# Designing a minibinder against a bacterial lipoyl-binding domain-containing protein

The target is a bacterial lipoyl-binding domain-containing protein, possibly a single domain of it. Its site consists of exposed β-strands and neighboring loops.

Target sequence: MNTIKVKKYSHVLEEYVAAGTITPGFLLEFTSAGEVQAHSNAGQNMLPLFAVEDELQGRGINDDYTADEQVQTWVPYRGDFVYALLKDGEDVAIGDLLESAGDGTLQKHIPDTVSSAGELTSYTNQIVGQALEAVDLTATANTAAGRIKVRIL

Starting minibinder, 91 residues: HLIVDLDVEIDPDPPNKITVKPDIDATITIDVNKGIPKVETPDGIIITIDLENGDPKVEVPPTAKVVSLTITREDGGKKITIKIELEIEEP

Structure prediction before any mutation:
């Protein structure tokens, strides 16, 4: 698979200046200067915004943007398929819910629990989507982050 | 009968963090369709916290029924105490 926009209903494509290195497939957030960076807060709120490959410049999904470049971004709708990045060391099954890993990649969402009186924490927009494939990166900890097809929720 | 207490604290500023302090074993999840927090217990009690309306909903297993549901709101709505009294029936 060589494209981030796997199944799309959304045609919302926008360009923003990179605040740093951006890999196609990153979940993004805005800086206070209106630039984009990797989403930086693991498990916290996000809005769906992904870096995509600059196909018009002949670049693929493995060609990073560098600081000050114009990043091609995509705003997916619910039900769109994104070929996102999965944090190294994750073991994801089909149907698992995914959240931000805090570095532009995604990680498995594990609901917070208490086994006696304690404190549960949640964020209203923490869920990015649902895994459409099983991906096990536990045996490949010495490689770059993996990729995973995700249905946006 | 059984009494379940939840203290819910809401931070309205980003990142819209929700903290729940149950007095029993529980798990919190998000209803992905509505963005509504849901607290579940091993006994099958499900408490859905609709923060926009302030109307928590309680679902109980068939062997229990809700005797009372008390909701107290404090600190301008940022702190919610939910007290649920259940009657447990044997099959």
């Amino acid at each position: 698979m060589n494209t981030i926009k796997v199944k799309k209903y959304s045609h919302v494509l926008e360009e923003y200046v990179a605040a740093g290195t951006i890999t196609p497939g990153f979940l993004l957030e805005f800086t206070s200067a209106g630039e984009v960076q990797a989403h930086s807060n693991a498990g916290q709120n996000m809005l769906p915004l992904f870096a995509v490959e600059d196909e018009l410049q002949g670049r693929g999904i493995n060609d990073d943007y560098t600081a000050d470049e114009q990043v091609q971004t995509w705003v997916p709708y619910r039900g769109d398929f994104v070929y996102a990045l999965l944090k190294d060391g994750e073991d994801v099954a089909i149907g698992d819910l995914l959240e931000s890993a805090g570095d532009g990649t995604l990680q498995k969402h594990i609901p917070d629990t208490v086994s006696s009186a304690g404190e549960l924490t949640s964020y209203t927009n923490q869920i990015v989507g649902q895994a459409l494939e099983a991906v096990d990166l536990t045996a490949t900890a010495n490689t770059a982050a993996g990729r995973i097809k995700v249905r946006i929720l | 009968h059984l009494i379940v207490d939840l203290d819910v604290e809401i931070d309205p500023d980003p990142p819209n963090k929700i903290t729940v302090k149950p007095d029993i074993d529980a798990t919190i999840t998000i209803d992905v369709n509505k963005g509504i927090p849901k607290v579940e217990t091993p006994d099958g009690i499900i408490i859905t916290i609709d923060l926009e309306n302030g109307d928590p909903k309680v679902e109980v297993p068939p062997t229990a029924k809700v005797v009372s549901l008390t909701i107290t709101r404090e600190d301008g709505g940022k702190k919610i105490t939910i007290k649920i009294e259940l009657e447990i029936e044997e099959p």

The binder's strand 2 pairs with the target backbone at Leu120 and Ser122, while its strand 3 pairs at target Asp112 and Val114. Every structure and outcome here is a computed prediction, and none is a laboratory measurement. Each round makes a substitution in the template, the best design so far, and is judged against it.

## Round 1: Ile28Pro

The takeaway for Ile28Pro is that predicted binding deteriorates sharply. In strand 3, binder Ile28 makes a backbone hydrogen bond with target Asp112 and rests against Asp112, Leu120 and Ser122. The variant cannot be placed reliably. Proline lacks an amide hydrogen and probably disrupts the strand pairing.

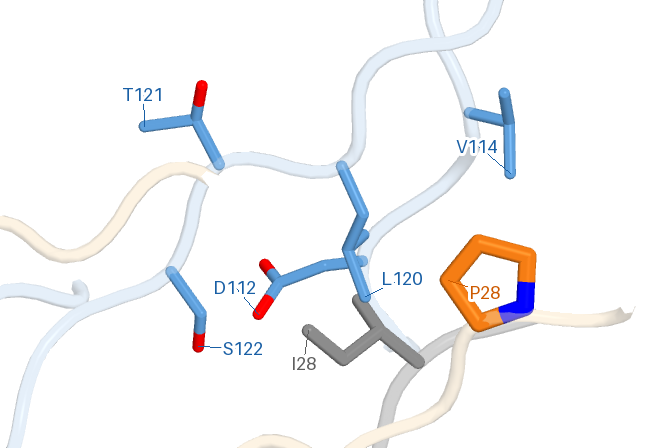
Ile28Pro beside target Asp112, Leu120 and Ser122, with the old side chain gray, the new one orange and target residues blue. Each close-up shows one of several predicted models, with close polar atoms joined by dashes; the text goes by what most predictions agree on, which may be fewer bonds.

## Round 2: Val32Ser

The predicted consequence of Val32Ser for complex formation is a loss. Binder Val32 reaches from a loop to target Leu97 and Leu153, and with serine the binding mode becomes uncertain. A small hydroxyl side chain is likely a poor partner for these leucines.

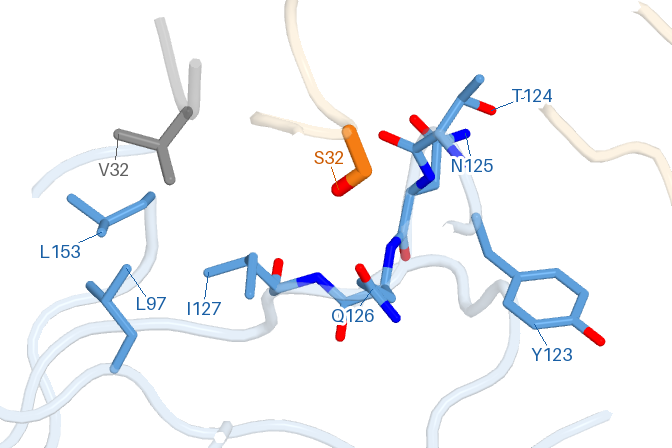
Val32Ser, overlaid on the template's pose, near target Leu97, Ile127 and Leu153.

## Round 3: Lys17Tyr

With Lys17Tyr, modelled binding weakens. The strand 2 lysine lies against target Thr121 and Tyr123, whereas the variant has no dependable placement. A rigid ring may fit this surface less readily than a flexible, charged chain.

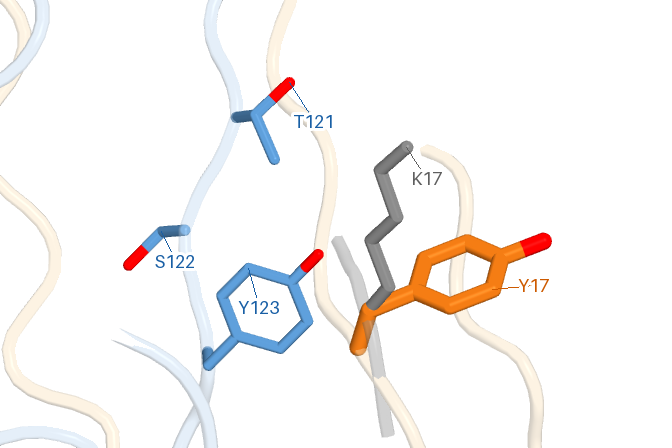
Lys17Tyr, overlaid on the template's pose, beside target Thr121 and Tyr123.

## Round 4: Thr27Gly

Thr27Gly is expected to weaken binding greatly. The strand 3 threonine contacts target Pro111 and Thr113, and without it the complex is poorly defined. Glycine removes the side chain and probably loosens the strand as well.

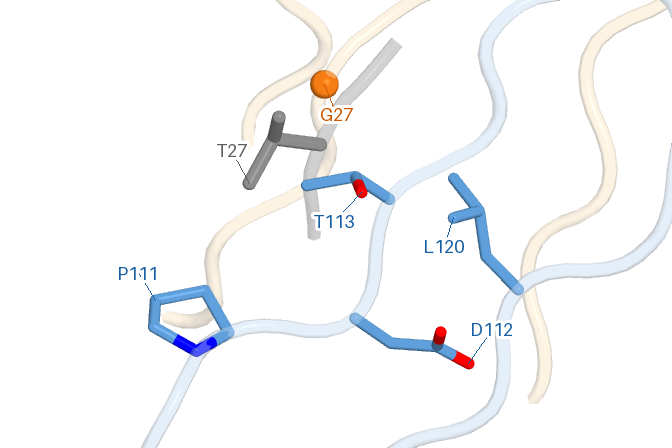
Thr27Gly, overlaid on the template's pose, near target Pro111 and Thr113.

## Round 5: Lys17Arg

For Lys17Arg, predicted binding holds steady. Arginine lies against target Thr121 and Tyr123 just as lysine does, suggesting that a long, flexible, positive side chain suits this position. With nothing gained, the template keeps lysine.

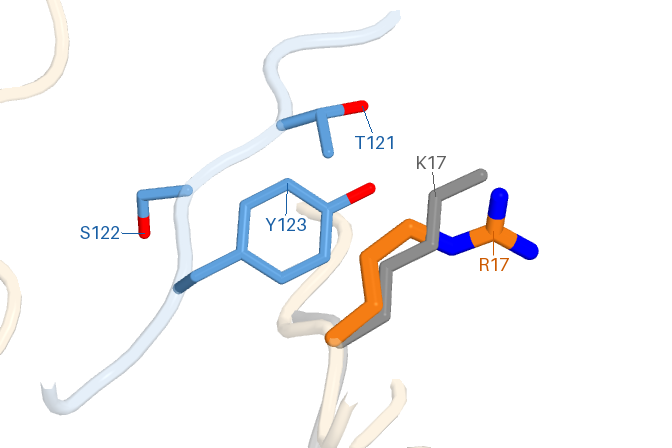
Lys17Arg beside target Thr121, Ser122 and Tyr123.

## Round 6: Asp23Phe

Asp23Phe brings a large predicted loss in complex formation. This binder loop residue only grazes target Ala117, yet the variant has no reliable binding mode. So slight a contact does not explain the result, although the loop may need a small polar residue.

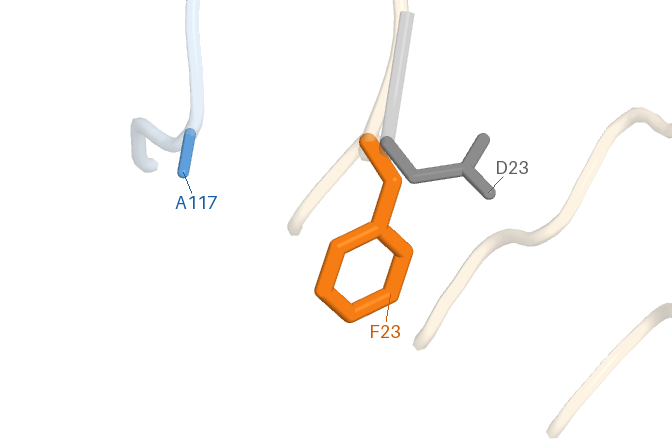
Asp23Phe near target Ala117.

## Round 7: Pro22Asn

With Pro22Asn, computed binding weakens severely. Binder Pro22, in strand 2, sits against target Leu120, and asparagine leaves the binder's placement in doubt. The ring plausibly supplies both nonpolar surface and backbone rigidity.

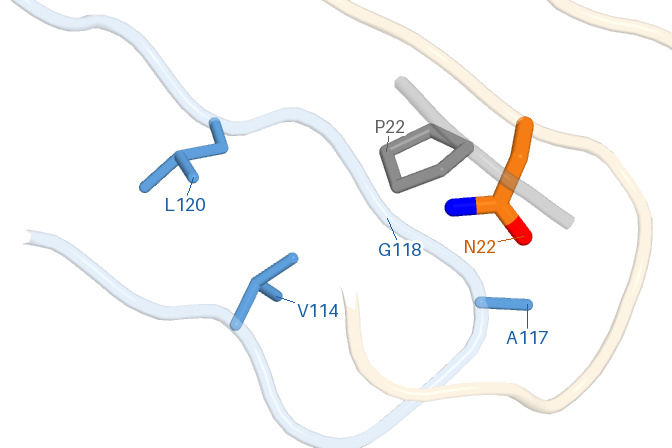
Pro22Asn among target Val114, Ala117, Gly118 and Leu120.

## Round 8: Ile28Leu

Ile28Leu is expected to leave binding about as it is. Leucine keeps the backbone bond to target Asp112 and the packing against Leu120 and Ser122, while trading packing at Asp112 for Thr121. Elsewhere, binder Pro15 loses contact with target Tyr123. Either aliphatic shape appears adequate, and isoleucine stays.

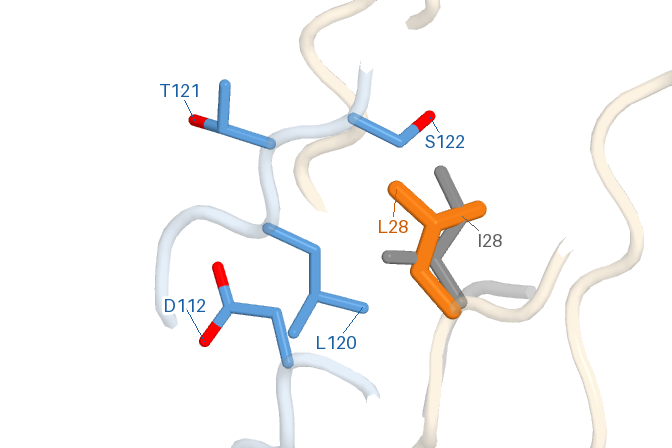
Ile28Leu with target Asp112, Leu120, Thr121 and Ser122.

## Round 9: Pro15Glu

The takeaway for Pro15Glu is that predicted binding is essentially unchanged. This loop position retains its backbone hydrogen bond to target Asn45 but no longer leans on Tyr123. That packing seems dispensable, though the template keeps proline.

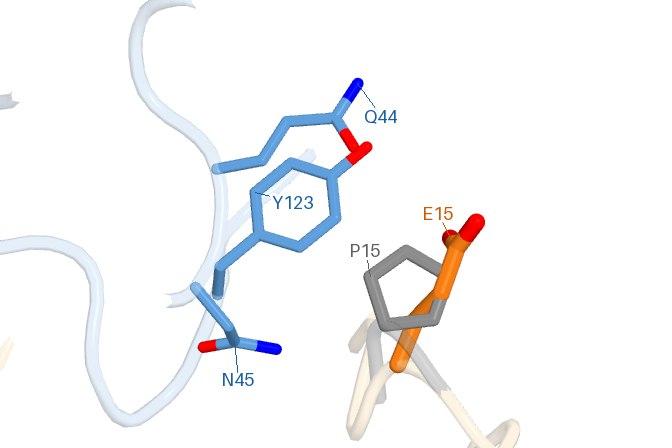
Pro15Glu near target Gln44, Asn45 and Tyr123.

## Round 10: Ile28His

The computed consequence of Ile28His is a large loss of binding. Isoleucine's contacts with target Asp112, Leu120 and Ser122 give way to an uncertain complex. Histidine can still make backbone bonds, so its polar ring is the likelier problem where leucine is tolerated.

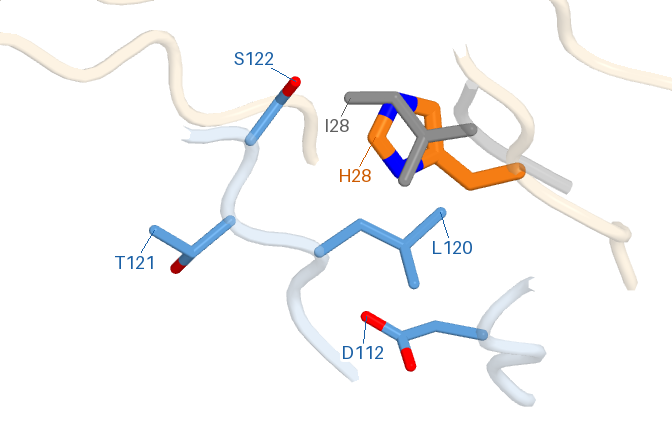
Ile28His beside target Asp112, Leu120 and Ser122.

## Round 11: Asn33Thr

With Asn33Thr, modelled binding holds steady. The loop asparagine hydrogen-bonds to target Arg78, which threonine scarcely reaches. The bond apparently adds little, as is common where water competes for polar groups. The substitution is not adopted.

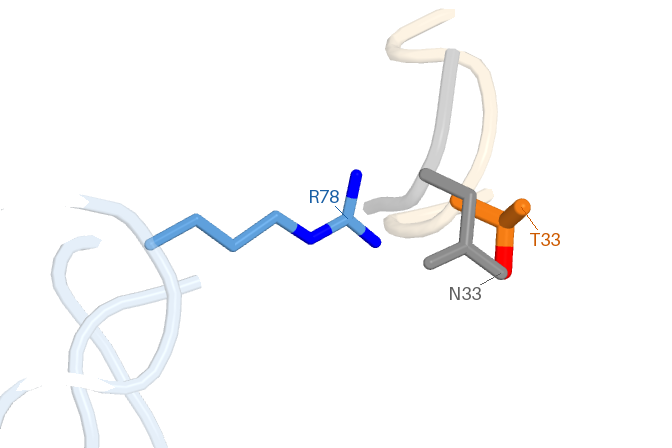
Asn33Thr near target Arg78.

## Round 12: Pro15His

Pro15His is expected to make little difference to binding. Like glutamate, histidine keeps the backbone bond to target Asn45 and gives up contact with Tyr123. Side-chain identity seems unimportant here, and the starting design remains the template.

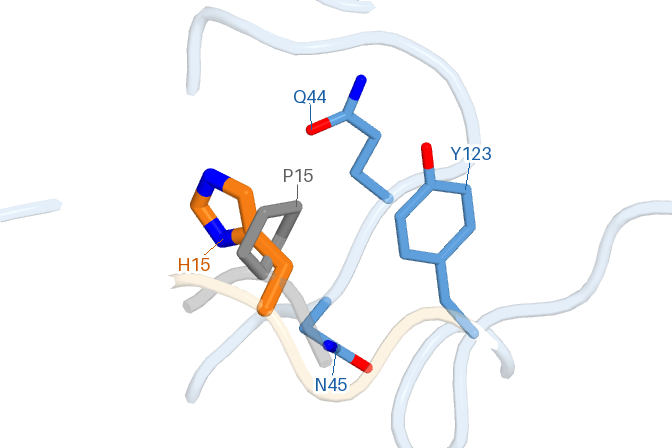
Pro15His near target Gln44, Asn45 and Tyr123.

## Round 13: Asp25Glu

For Asp25Glu, predicted binding improves. The loop aspartate touches target Ser115 and hydrogen-bonds to the backbone of Ser116. Glutamate keeps only the Ser115 contact, but binder Pro22 gains a backbone bond with target Gly118. The longer side chain may let the loop settle differently while preserving its charge. This variant becomes the template.

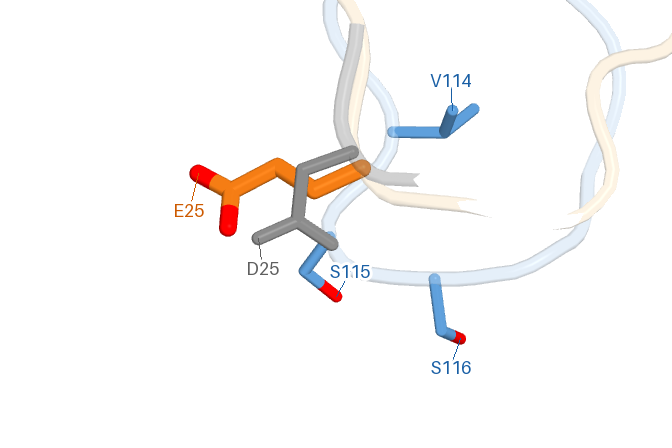
Asp25Glu beside target Val114, Ser115 and Ser116.

## Round 14: Glu25Tyr

Glu25Tyr brings a large predicted loss in complex formation. Tyrosine contacts target Ser116 as well as Ser115, and the binder moves. Binder Thr19, Ala26 and Thr27 gain hydrogen bonds to target Thr121, Ser116 and Ser115, respectively. Meanwhile, binder Pro15 and Pro22 lose their bonds to target Asn45 and Gly118, and binder Lys21 loses its salt bridge to target Glu119.

New contacts thus need not mean a better design. A bulky, uncharged ring may suit this loop poorly, and glutamate stays.

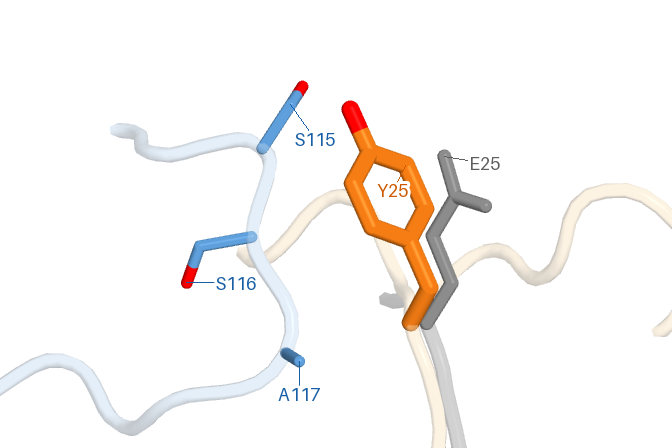
Glu25Tyr beside target Ser115 and Ser116, with the template overlaid on the new pose.

## Round 15: Val20Gly

With Val20Gly, predicted binding weakens sharply. Binder Val20 pairs its backbone with target Leu120, and the variant finds no convincing placement. Glycine could make the same bond, so valine's branched side chain probably helps by keeping strand 2 extended.

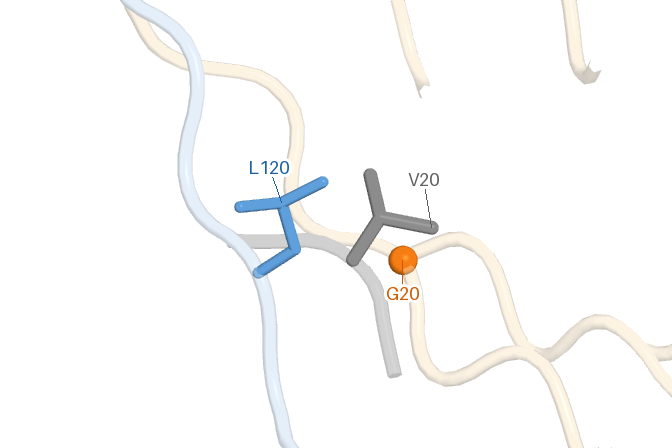
Val20Gly opposite target Leu120.

## Round 16: Pro37Ile

Pro37Ile is expected to improve binding greatly. Neither residue at this strand 4 position makes a lasting target contact, yet the binder repositions. Its Thr19 gains a hydrogen bond to target Thr121, and its Pro22 and Glu25 settle against target Gly118 and Ser116, respectively. The backbone bonds from binder Pro15 to target Asn45 and from binder Pro22 to target Gly118 disappear, as does binder Lys21's salt bridge to target Glu119.

The same losses accompany Glu25Tyr, so they do not explain the outcome. Replacing proline with a strand-favoring residue may instead regularize the binder's own sheet. The substitution joins Asp25Glu in the template.

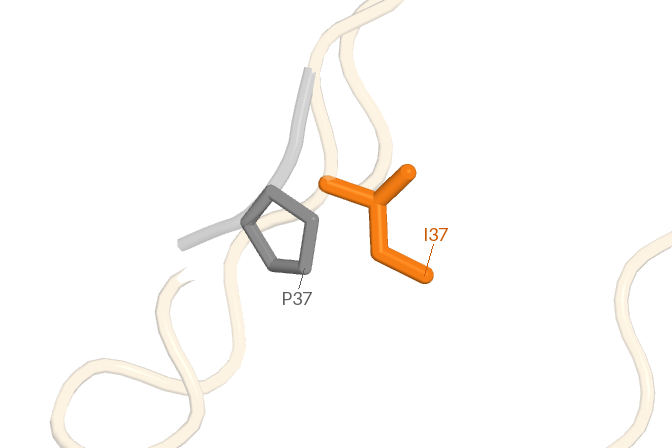
Pro37Ile, with the template overlaid on the new pose and no target residue near enough to draw.

## Round 17: Asp31Pro

The takeaway for Asp31Pro is that computed binding deteriorates severely. In the template, binder Asp31 rests against target Pro111, but the variant cannot be positioned with confidence. Proline probably distorts strand 3, as proposed at position 28, and aspartate is retained.

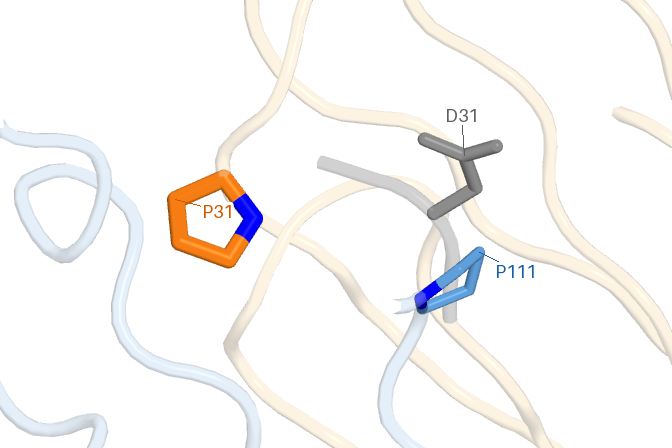
Asp31Pro, overlaid on the template's pose, beside target Pro111.

## Asp25Glu+Pro37Ile and what the target favors

The best design is Asp25Glu+Pro37Ile, predicted to bind far better than the starting design, with a confidently modelled interface.

Final sequence: HLIVDLDVEIDPDPPNKITVKPDIEATITIDVNKGIIKVETPDGIIITIDLENGDPKVEVPPTAKVVSLTITREDGGKKITIKIELEIEEP

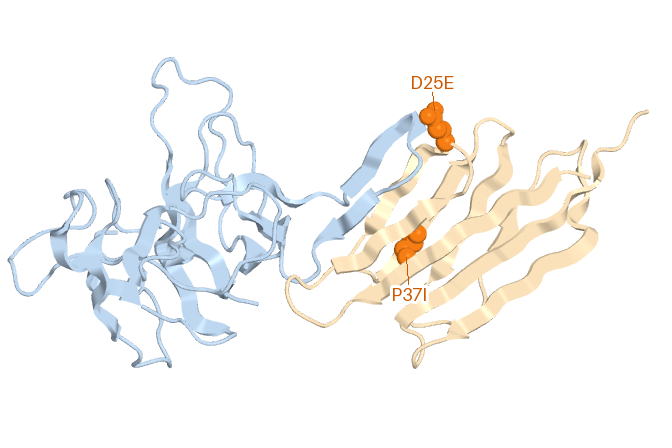
The final complex, with the target pale blue, the binder pale orange and the Asp25Glu+Pro37Ile side chains as orange spheres.

Relative to the start, strand 3 has slid along the target by two residues. Binder Ala26, Ile28 and Ile30 now pair with target Ser116, Val114 and Asp112, respectively, and binder Asn33 takes over from Val32 at target Leu97. In strand 2, binder Ile18 and Val20 still pair with target Ser122 and Leu120, while the nearby binder Asn16 pairs with target Thr124.

The predictions favor well-formed strands that sustain this backbone pairing, with valine at binder position 20, glutamate at 25 and isoleucine away from the interface at 37. In the starting arrangement, they also favor lysine or arginine at 17, proline at 22, aspartate at 23, threonine at 27, isoleucine or leucine at 28 and a nonpolar residue at 32, while 15 and 33 tolerate change. Those preferences are untested after the slide.

The predictions disfavor glycine at binder positions 20 and 27, proline at 28 and 31, the aromatic rings tried at 17, 23, 25 and 28, and polar replacements at 22 and 32. Above all, they favor a regular sheet that meets the target's exposed backbone and sets aliphatic side chains against its Leu120.